The target is an acyl-CoA thioesterase from Myxococcota.

Target sequence: MFRYQRQVRFQEVDAAGLMFFPNFLVVCHEAMEDFFGELSGGYAGLIRGRGLGLPCVALESQFIAPLRHGDTFEVELSVSKLGSRSLQLSYRFVRGAELCATVHQTVVLTDLQRVVSAPMPEDVRELCARHLSPVGGAD

Starting nanobody, numbered sequentially along the chain: QLQLVESGGGLVQAGGSMRLSCAASGTITLYFMGWHRQAPGKQRELVAKIFATLTYYDDSVKGRFTISRDNTKNTVYLQMNSLKVEDTAVYYCAAKYVDDDDYTYWGQGTQVTVSS

Computed backbone of the complex, before any changes:
């Protein structure tokens, strides 16, 4: 499981001081970029250097409890399914012991010029395999 | 097993337009969907494909053909404009699951004939 910790910022909240729902998805992307940061060249190297995109083809979310301006929270990122050319990613937003939101995402490794799915590179597969959680032990 | 049924083919004058449809028996969001064609005496060739918001076109059809999809109807379309006699072929709808190497589901094909 990969952990991404940060604080809710003023610009991310609505008039009631609650994180506006699209910003949960922005935070998911931040966590995913940092997750791929271990790769040679990081996330940018995957996209620009290798020419591989990660189109999101399915997304499901649950908003359980609010995150408020100034809250410190963690995003727990795990791989729920590791395909030959695709990934399912699970994001759990936690404030202390409280589960605030979940996001489930399916992405496909895609050669953007040819519009074909690409085989998962060995380093990507190895990273994802270390964070695979199909049984849901922490949940 | 995904089943694909093409429709919309027929006879058209050169310079004309035609729209092909491919109805799938199930959800297509996890498939690369494509149109291929086979002219008499020639090999089957890729014409266009679509996945998510990404599209690809063979150079011979760029600017004239448009592929699109409606996931709520599990249907893929090929809008063909400025048709040429060289576009005469049987057109096949095909699907490739995102984790597969090759297209494994094919329609029966629909004839498009462009007359001068």
């Amino acid at each position: 499981m990969f952990r991404y910790q940060r604080q809710v910022r003023f610009q991310e909240v609505d008039a009631a001081g609650l994180m506006f729902f699209p910003n949960f998805l922005v935070v998911c992307h931040e966590a995913m970029e940092d997750f791929f940061g271990e790769l040679s060249g990081g996330y940018a190297g995957l996209i620009r250097g290798r020419g591989l995109g990660l189109p999101c083809v399915a997304l499901e979310s649950q908003f359980i409890a609010p995150l408020r301006h100034g809250d410190t929270f963690e995003v727990e990122l795990s791989v729920s399914k590791l395909g030959s050319r695709s990934l399912q990613l699970s994001y759990r937003f936690v404030r202390g012991a409280e589960l605030c939101a979940t996001v489930h995402q399916t992405v496909v490794l895609t050669d953007l010029q040819r519009v074909v799915s690409a085989p998962m590179p060995e380093d990507v597969r190895e990273l994802c395999a270390r964070h695979l959680s199909p049984v849901g032990g922490a949940d | 097993q995904l089943q694909l049924v093409e429709s919309g083919g027929g006879l058209v004058q050169a310079g004309g337009s035609m729209r092909l449809s491919c109805a799938a028996s199930g959800t297509i969001t996890l498939y690369f969907m494509g149109w291929h064609r086979q002219a008499p005496g020639k090999q089957r060739e890729l014409v266009a494909k679509i996945f998510a918001t990404l599209t690809y076109y063979d150079d011979s059809v760029k600017g004239r053909f448009t592929i699109s999809r409606d996931n709520t109807k599990n249907t893929v379309y090929l809008q063909m404009n400025s048709l040429k006699v060289e576009d005469t072929a049987v057109y096949y709808c095909a699907a490739k699951y995102v984790d597969d190497d090759d297209y494994t589901y094919w329609g029966q094909g629909t004839q498009v004939t462009v007359s001068s």

All structures and binding effects here are computed predictions, not measurements.

## Variant 1: D99->H/D101->Q

Both changes remove acids from the binder's CDR3. D99 hydrogen bonds to the target's backbone at S84, R85 and S86 and to both serine side chains, while D101 forms a salt bridge with R85.

Predicted binding is far weaker, and the nanobody can no longer be placed reliably. This patch probably favors negative charge, though the paired changes hide which acid matters more.

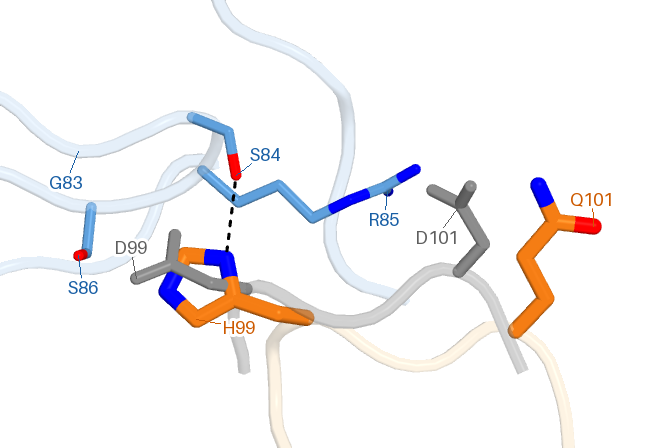
D99->H/D101->Q, with old side chains in gray, new ones in orange and target residues G83 to S86 in blue. Dashes in these pictures mark polar contacts in a single prediction; the text goes by what most predictions agree on, which may be fewer bonds.

## Variant 2: A52->L

In CDR2, A52 only grazes the target's V57. With leucine there, predicted binding is essentially unchanged, and the starting design remains the running best.

L52 reaches target P55 and V57, but binder L54 loses target L112, and D99 gives up some hydrogen bonding to S84. The gains and losses may cancel.

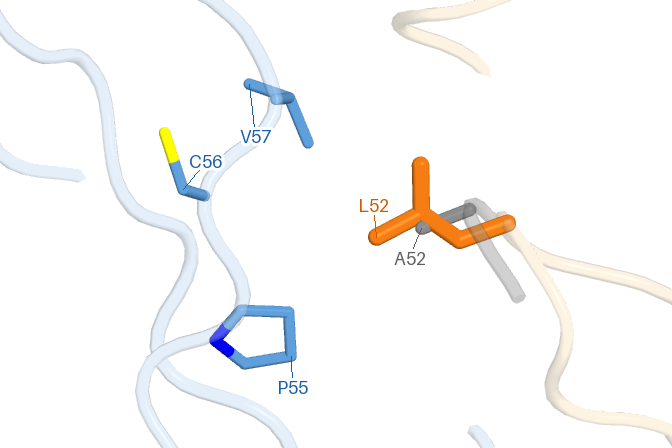
A52->L beside target P55, C56 and V57.

## Variant 3: F32->W/L54->D

F32 in CDR1 lies along target V115, V116 and S117, and L54 in CDR2 touches L112 and V115.

The variant ranks far lower, with no dependable binding mode. Aspartate likely suits those nonpolar neighbors poorly, and tryptophan may be too bulky. Either change could be responsible.

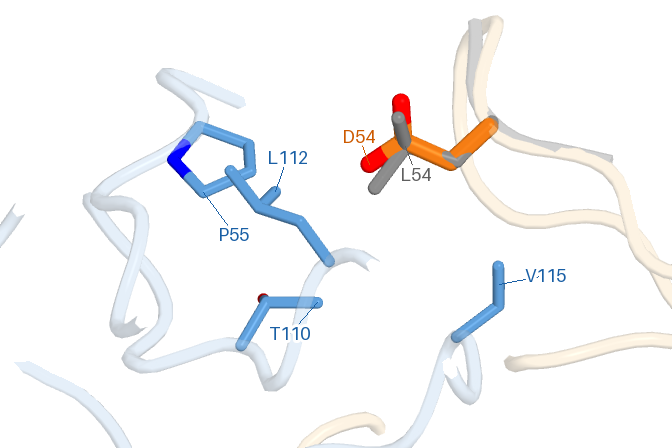
L54->D, overlaid on the earlier design's pose, near target P55, T110, L112 and V115.

## Variant 4: D99->E

This change keeps the charge of binder D99, which hydrogen bonds to target S84 through S86, and lengthens its side chain by one carbon. Predicted binding is improved, and E99 is carried forward in the new running best.

Glutamate keeps the side-chain hydrogen bonds and also rests against G83, S84 and R85, although the bond from its own backbone to S84 is gone. Elsewhere, binder F51 picks up target P55, and binder L54 picks up T110. The extra reach probably lets the acid hold this loop while CDR2 settles closer.

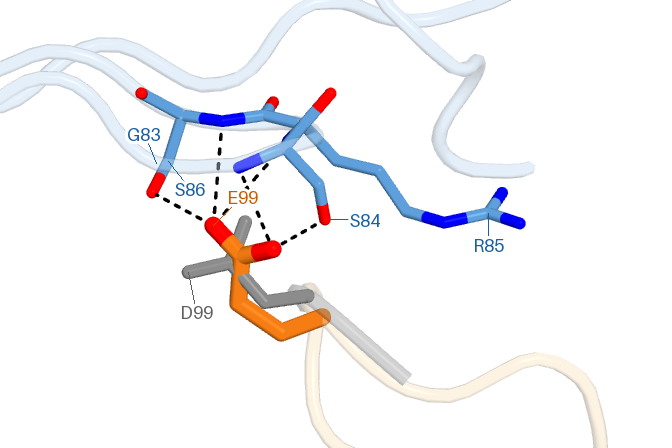
D99->E next to target G83, S84, R85 and S86.

## Variant 5: E99->K/D101->Y

Lysine replaces the glutamate bonded to target S84 through S86, and tyrosine replaces the aspartate paired with R85.

Predicted binding is sharply reduced, and no convincing complex emerges. Lysine cannot accept hydrogen bonds as glutamate does and likely repels R85, while tyrosine cannot form the salt bridge.

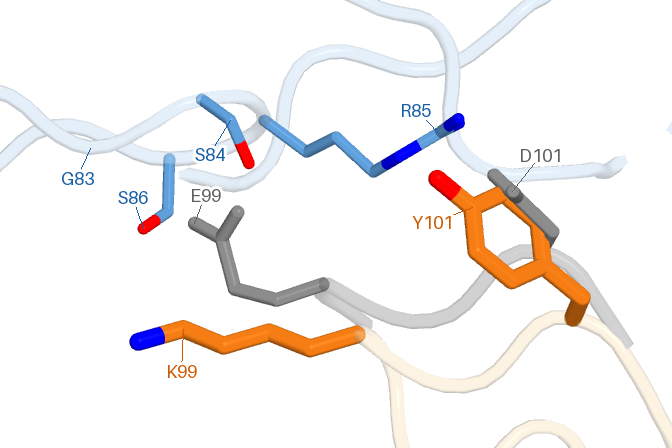
E99->K/D101->Y by the target's G83 to S86 segment.

## Variant 6: F32->V/E99->D

In the running best, F32 touches target T110 and V115 through S117, while E99 engages G83 through S86. Changing both gives much weaker predicted binding and leaves the binder's position uncertain.

The starting design docks with D99, and this variant differs from it only by V32, which points to the valine. It may fill too little of the space the ring leaves.

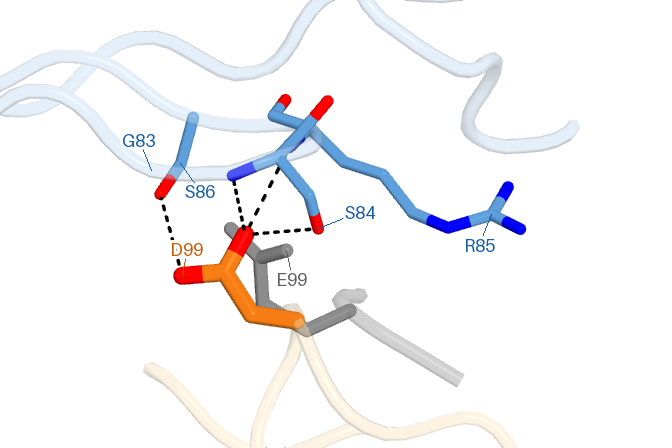
E99->D near target G83, S84, R85 and S86.

## Variant 7: V98->N

V98 in CDR3 rests on target V108, and its backbone hydrogen bonds to S117. The asparagine variant ranks far lower and cannot be docked with confidence.

The two side chains are similar in size, so the likely problem is a polar amide facing the hydrophobic V108.

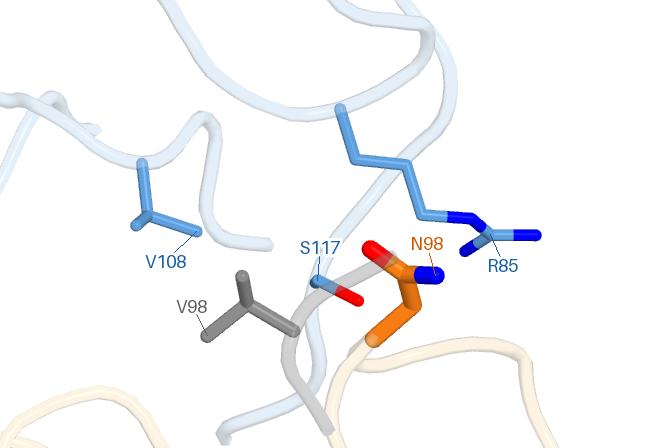
V98->N, overlaid on the earlier design's pose, with target R85, V108 and S117.

## Variant 8: L30->M/F51->W

L30 in CDR1 touches target V57, and F51 in CDR2 covers P55, V57 and V108. Both replacements are hydrophobic, and predicted binding is weaker.

M30 adds target T106, and W51 trades P55 for T110. Meanwhile, binder F32 and L54 both lose T110, and L54 also loses L112. The larger ring may crowd out its neighbors, though methionine could share the blame.

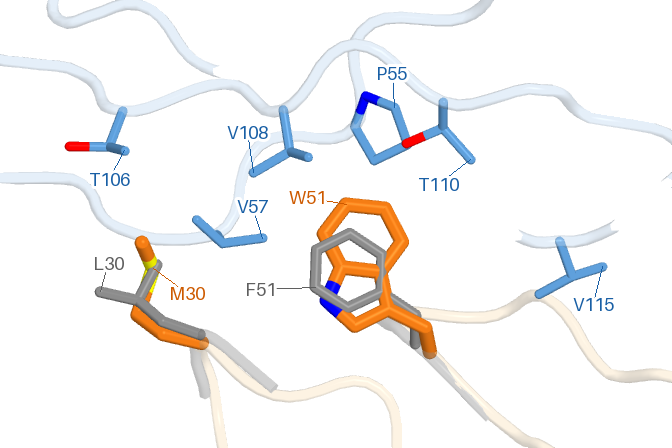
L30->M/F51->W among target P55, V57, T106, V108 and T110.

## Variant 9: F51->R

Arginine takes the place of the binder ring that sits on target P55, V57 and V108. Predicted binding is greatly reduced, with no trustworthy placement of the nanobody.

Burying a charge is costly, and these nonpolar residues probably offer nothing to compensate.

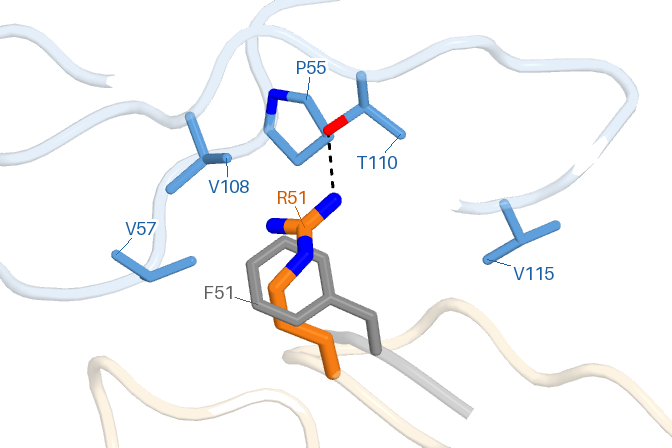
F51->R facing target P55, V57, V108 and T110.

## Variant 10: V98->H

Here the binder's V98, which meets target V108 and S117, becomes histidine. The design ranks far below the running best, and its binding geometry is unresolved.

As with asparagine, polar atoms close to the backbone may be a poor match for V108.

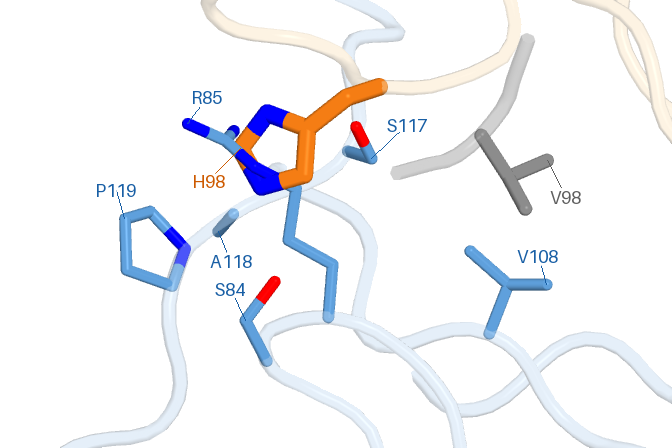
V98->H, overlaid on the earlier design's pose, near target R85, V108 and S117.

## Variant 11: V98->A/E99->D

Two CDR3 side chains get shorter: V98, against target V108, and E99, against G83 through S86. Predicted binding is reduced.

A98 still touches V108 and keeps the backbone bond to S117. D99, however, loses the close fit against G83 and S84 and the bond to the S86 backbone. Undoing the earlier glutamate gain could explain the drop, so alanine's own effect is unclear.

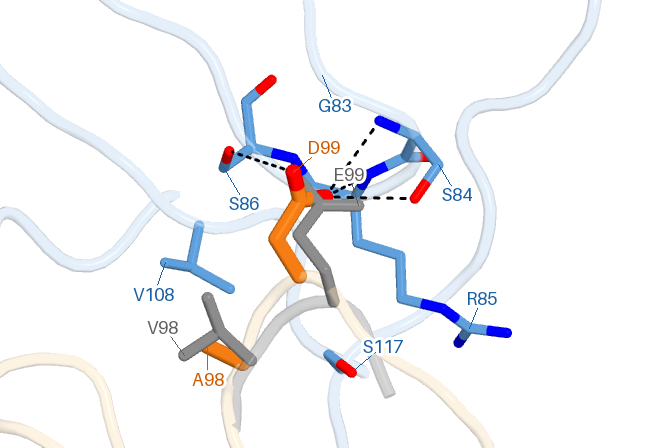
V98->A/E99->D with target G83 to S86, V108 and S117.

## Variant 12: V98->Y

A large aromatic side chain replaces the binder valine lying on target V108. The variant ranks about level with the running best, so V98 stays.

Y98 preserves the V108 contact and the backbone bond to S117 and also reaches S86, while binder Y56 gains target R114. Size alone therefore seems not to explain the asparagine and histidine results. Tyrosine's ring probably supplies the nonpolar surface they lack.

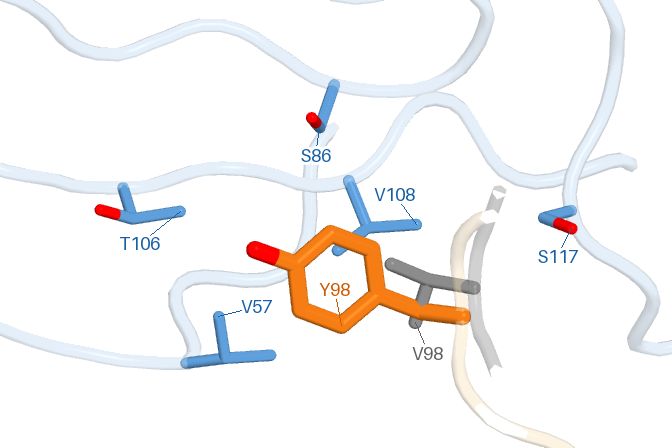
V98->Y beside target S86, V108 and S117.

## Variant 13: K96->F

K96 in CDR3 makes only glancing contact with target V116. Phenylalanine leaves predicted binding about the same and is not kept.

F96 sits against V116, binder F32 gains target V108, and the backbone of binder D100 bonds to S117. These gains may be offset by losing the D101 salt bridge to R85 and the bond from binder K49 to the V115 backbone.

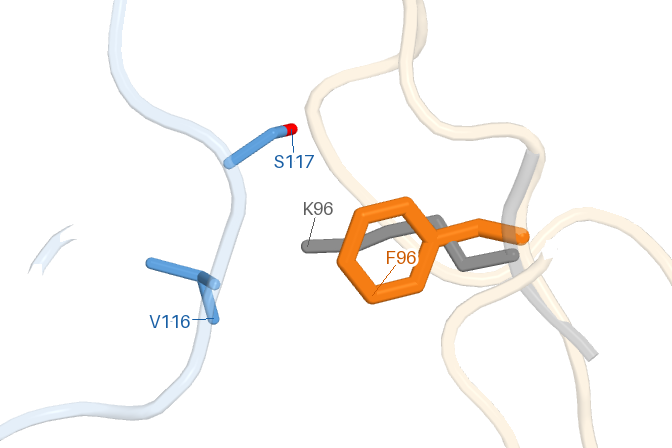
K96->F next to target V116 and S117.

## Variant 14: T29->M/F51->S

T29 in CDR1 just brushes target V57, whereas F51 lies across P55, V57 and V108. Predicted binding is far weaker with this pair, and the modeled complex is unreliable.

Small, polar serine probably leaves the hydrophobic patch uncovered, although an effect of M29 cannot be excluded.

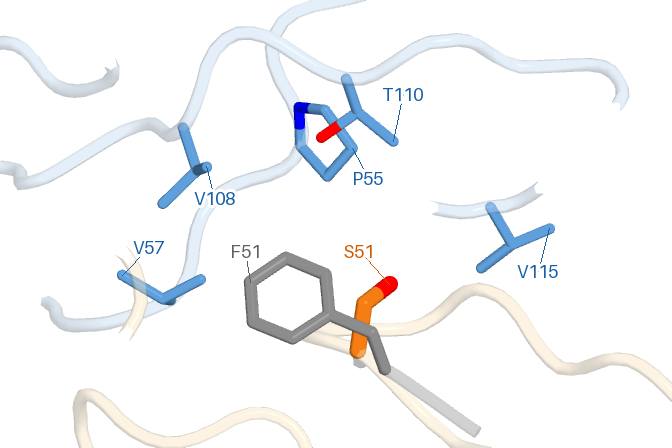
F51->S facing target P55, V57, V108 and T110.

## Variant 15: F32->I/F51->L

Two binder rings become branched aliphatic side chains. F32 touches target T110 and V115 through S117, and F51 touches P55, V57 and V108.

Predicted binding is stronger, and both changes join the running best. I32 contacts only V116, while L51 covers V57, V108 and T110. Binder T29 and A52 now rest on V57 and D101 lies against R85, though L30 leaves V57 and L54 leaves T110.

Smaller hydrophobic residues may let the surrounding loops seat more closely, but neither change can be credited alone. Isoleucine's contrast with valine at position 32 could reflect its extra carbon or the accompanying L51.

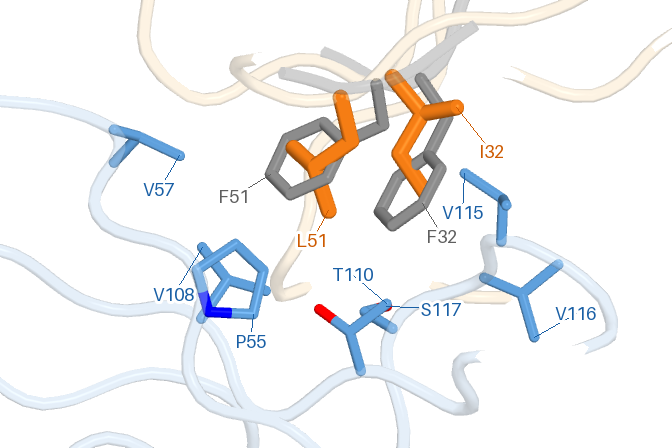
F32->I/F51->L among target V57, V108, T110 and V116.

## What this target wants

The best design overall carries F32->I/F51->L/D99->E. It ranks far higher than the start, and its predicted interface is moderately confident.

Final sequence: QLQLVESGGGLVQAGGSMRLSCAASGTITLYIMGWHRQAPGKQRELVAKILATLTYYDDSVKGRFTISRDNTKNTVYLQMNSLKVEDTAVYYCAAKYVEDDDYTYWGQGTQVTVSS

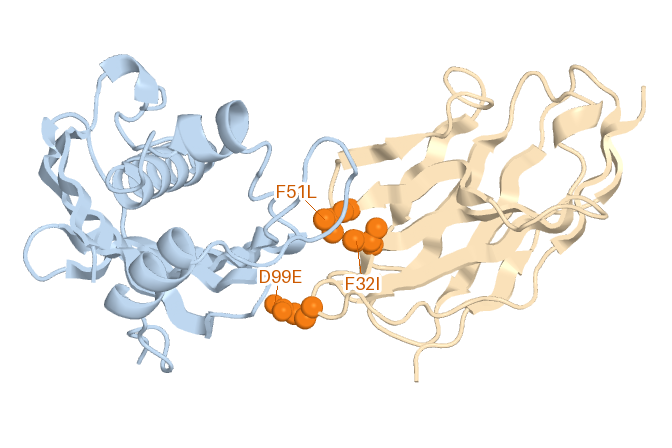
The final complex, with the target in pale blue, the binder in pale orange and the side chains from F32->I/F51->L/D99->E as orange spheres.

The predictions favor an acidic CDR3 facing the target's G83 to S86 segment. Glutamate is preferred to aspartate at binder position 99, and D101 pairs with target R85. Avoid replacing both acids.

Over target V57, V108 and T110, they favor hydrophobic side chains: leucine at binder position 51, together with isoleucine at 32 against nearby V116, and valine or tyrosine at 98, whose backbone bonds to S117. Binder K49, L54 and Y56 complete the modeled interface around target V115, with K49 bonding to the backbone, though none is tested alone.

The predictions disfavor arginine at 51, asparagine or histidine at 98, and valine at 32 alongside F51. Serine or tryptophan at 51, tryptophan at 32 and aspartate at 54 are also suspect, but appear only in paired changes. Larger hydrophobic residues at 52 or 96 bring no clear predicted gain, as their new contacts come with losses elsewhere.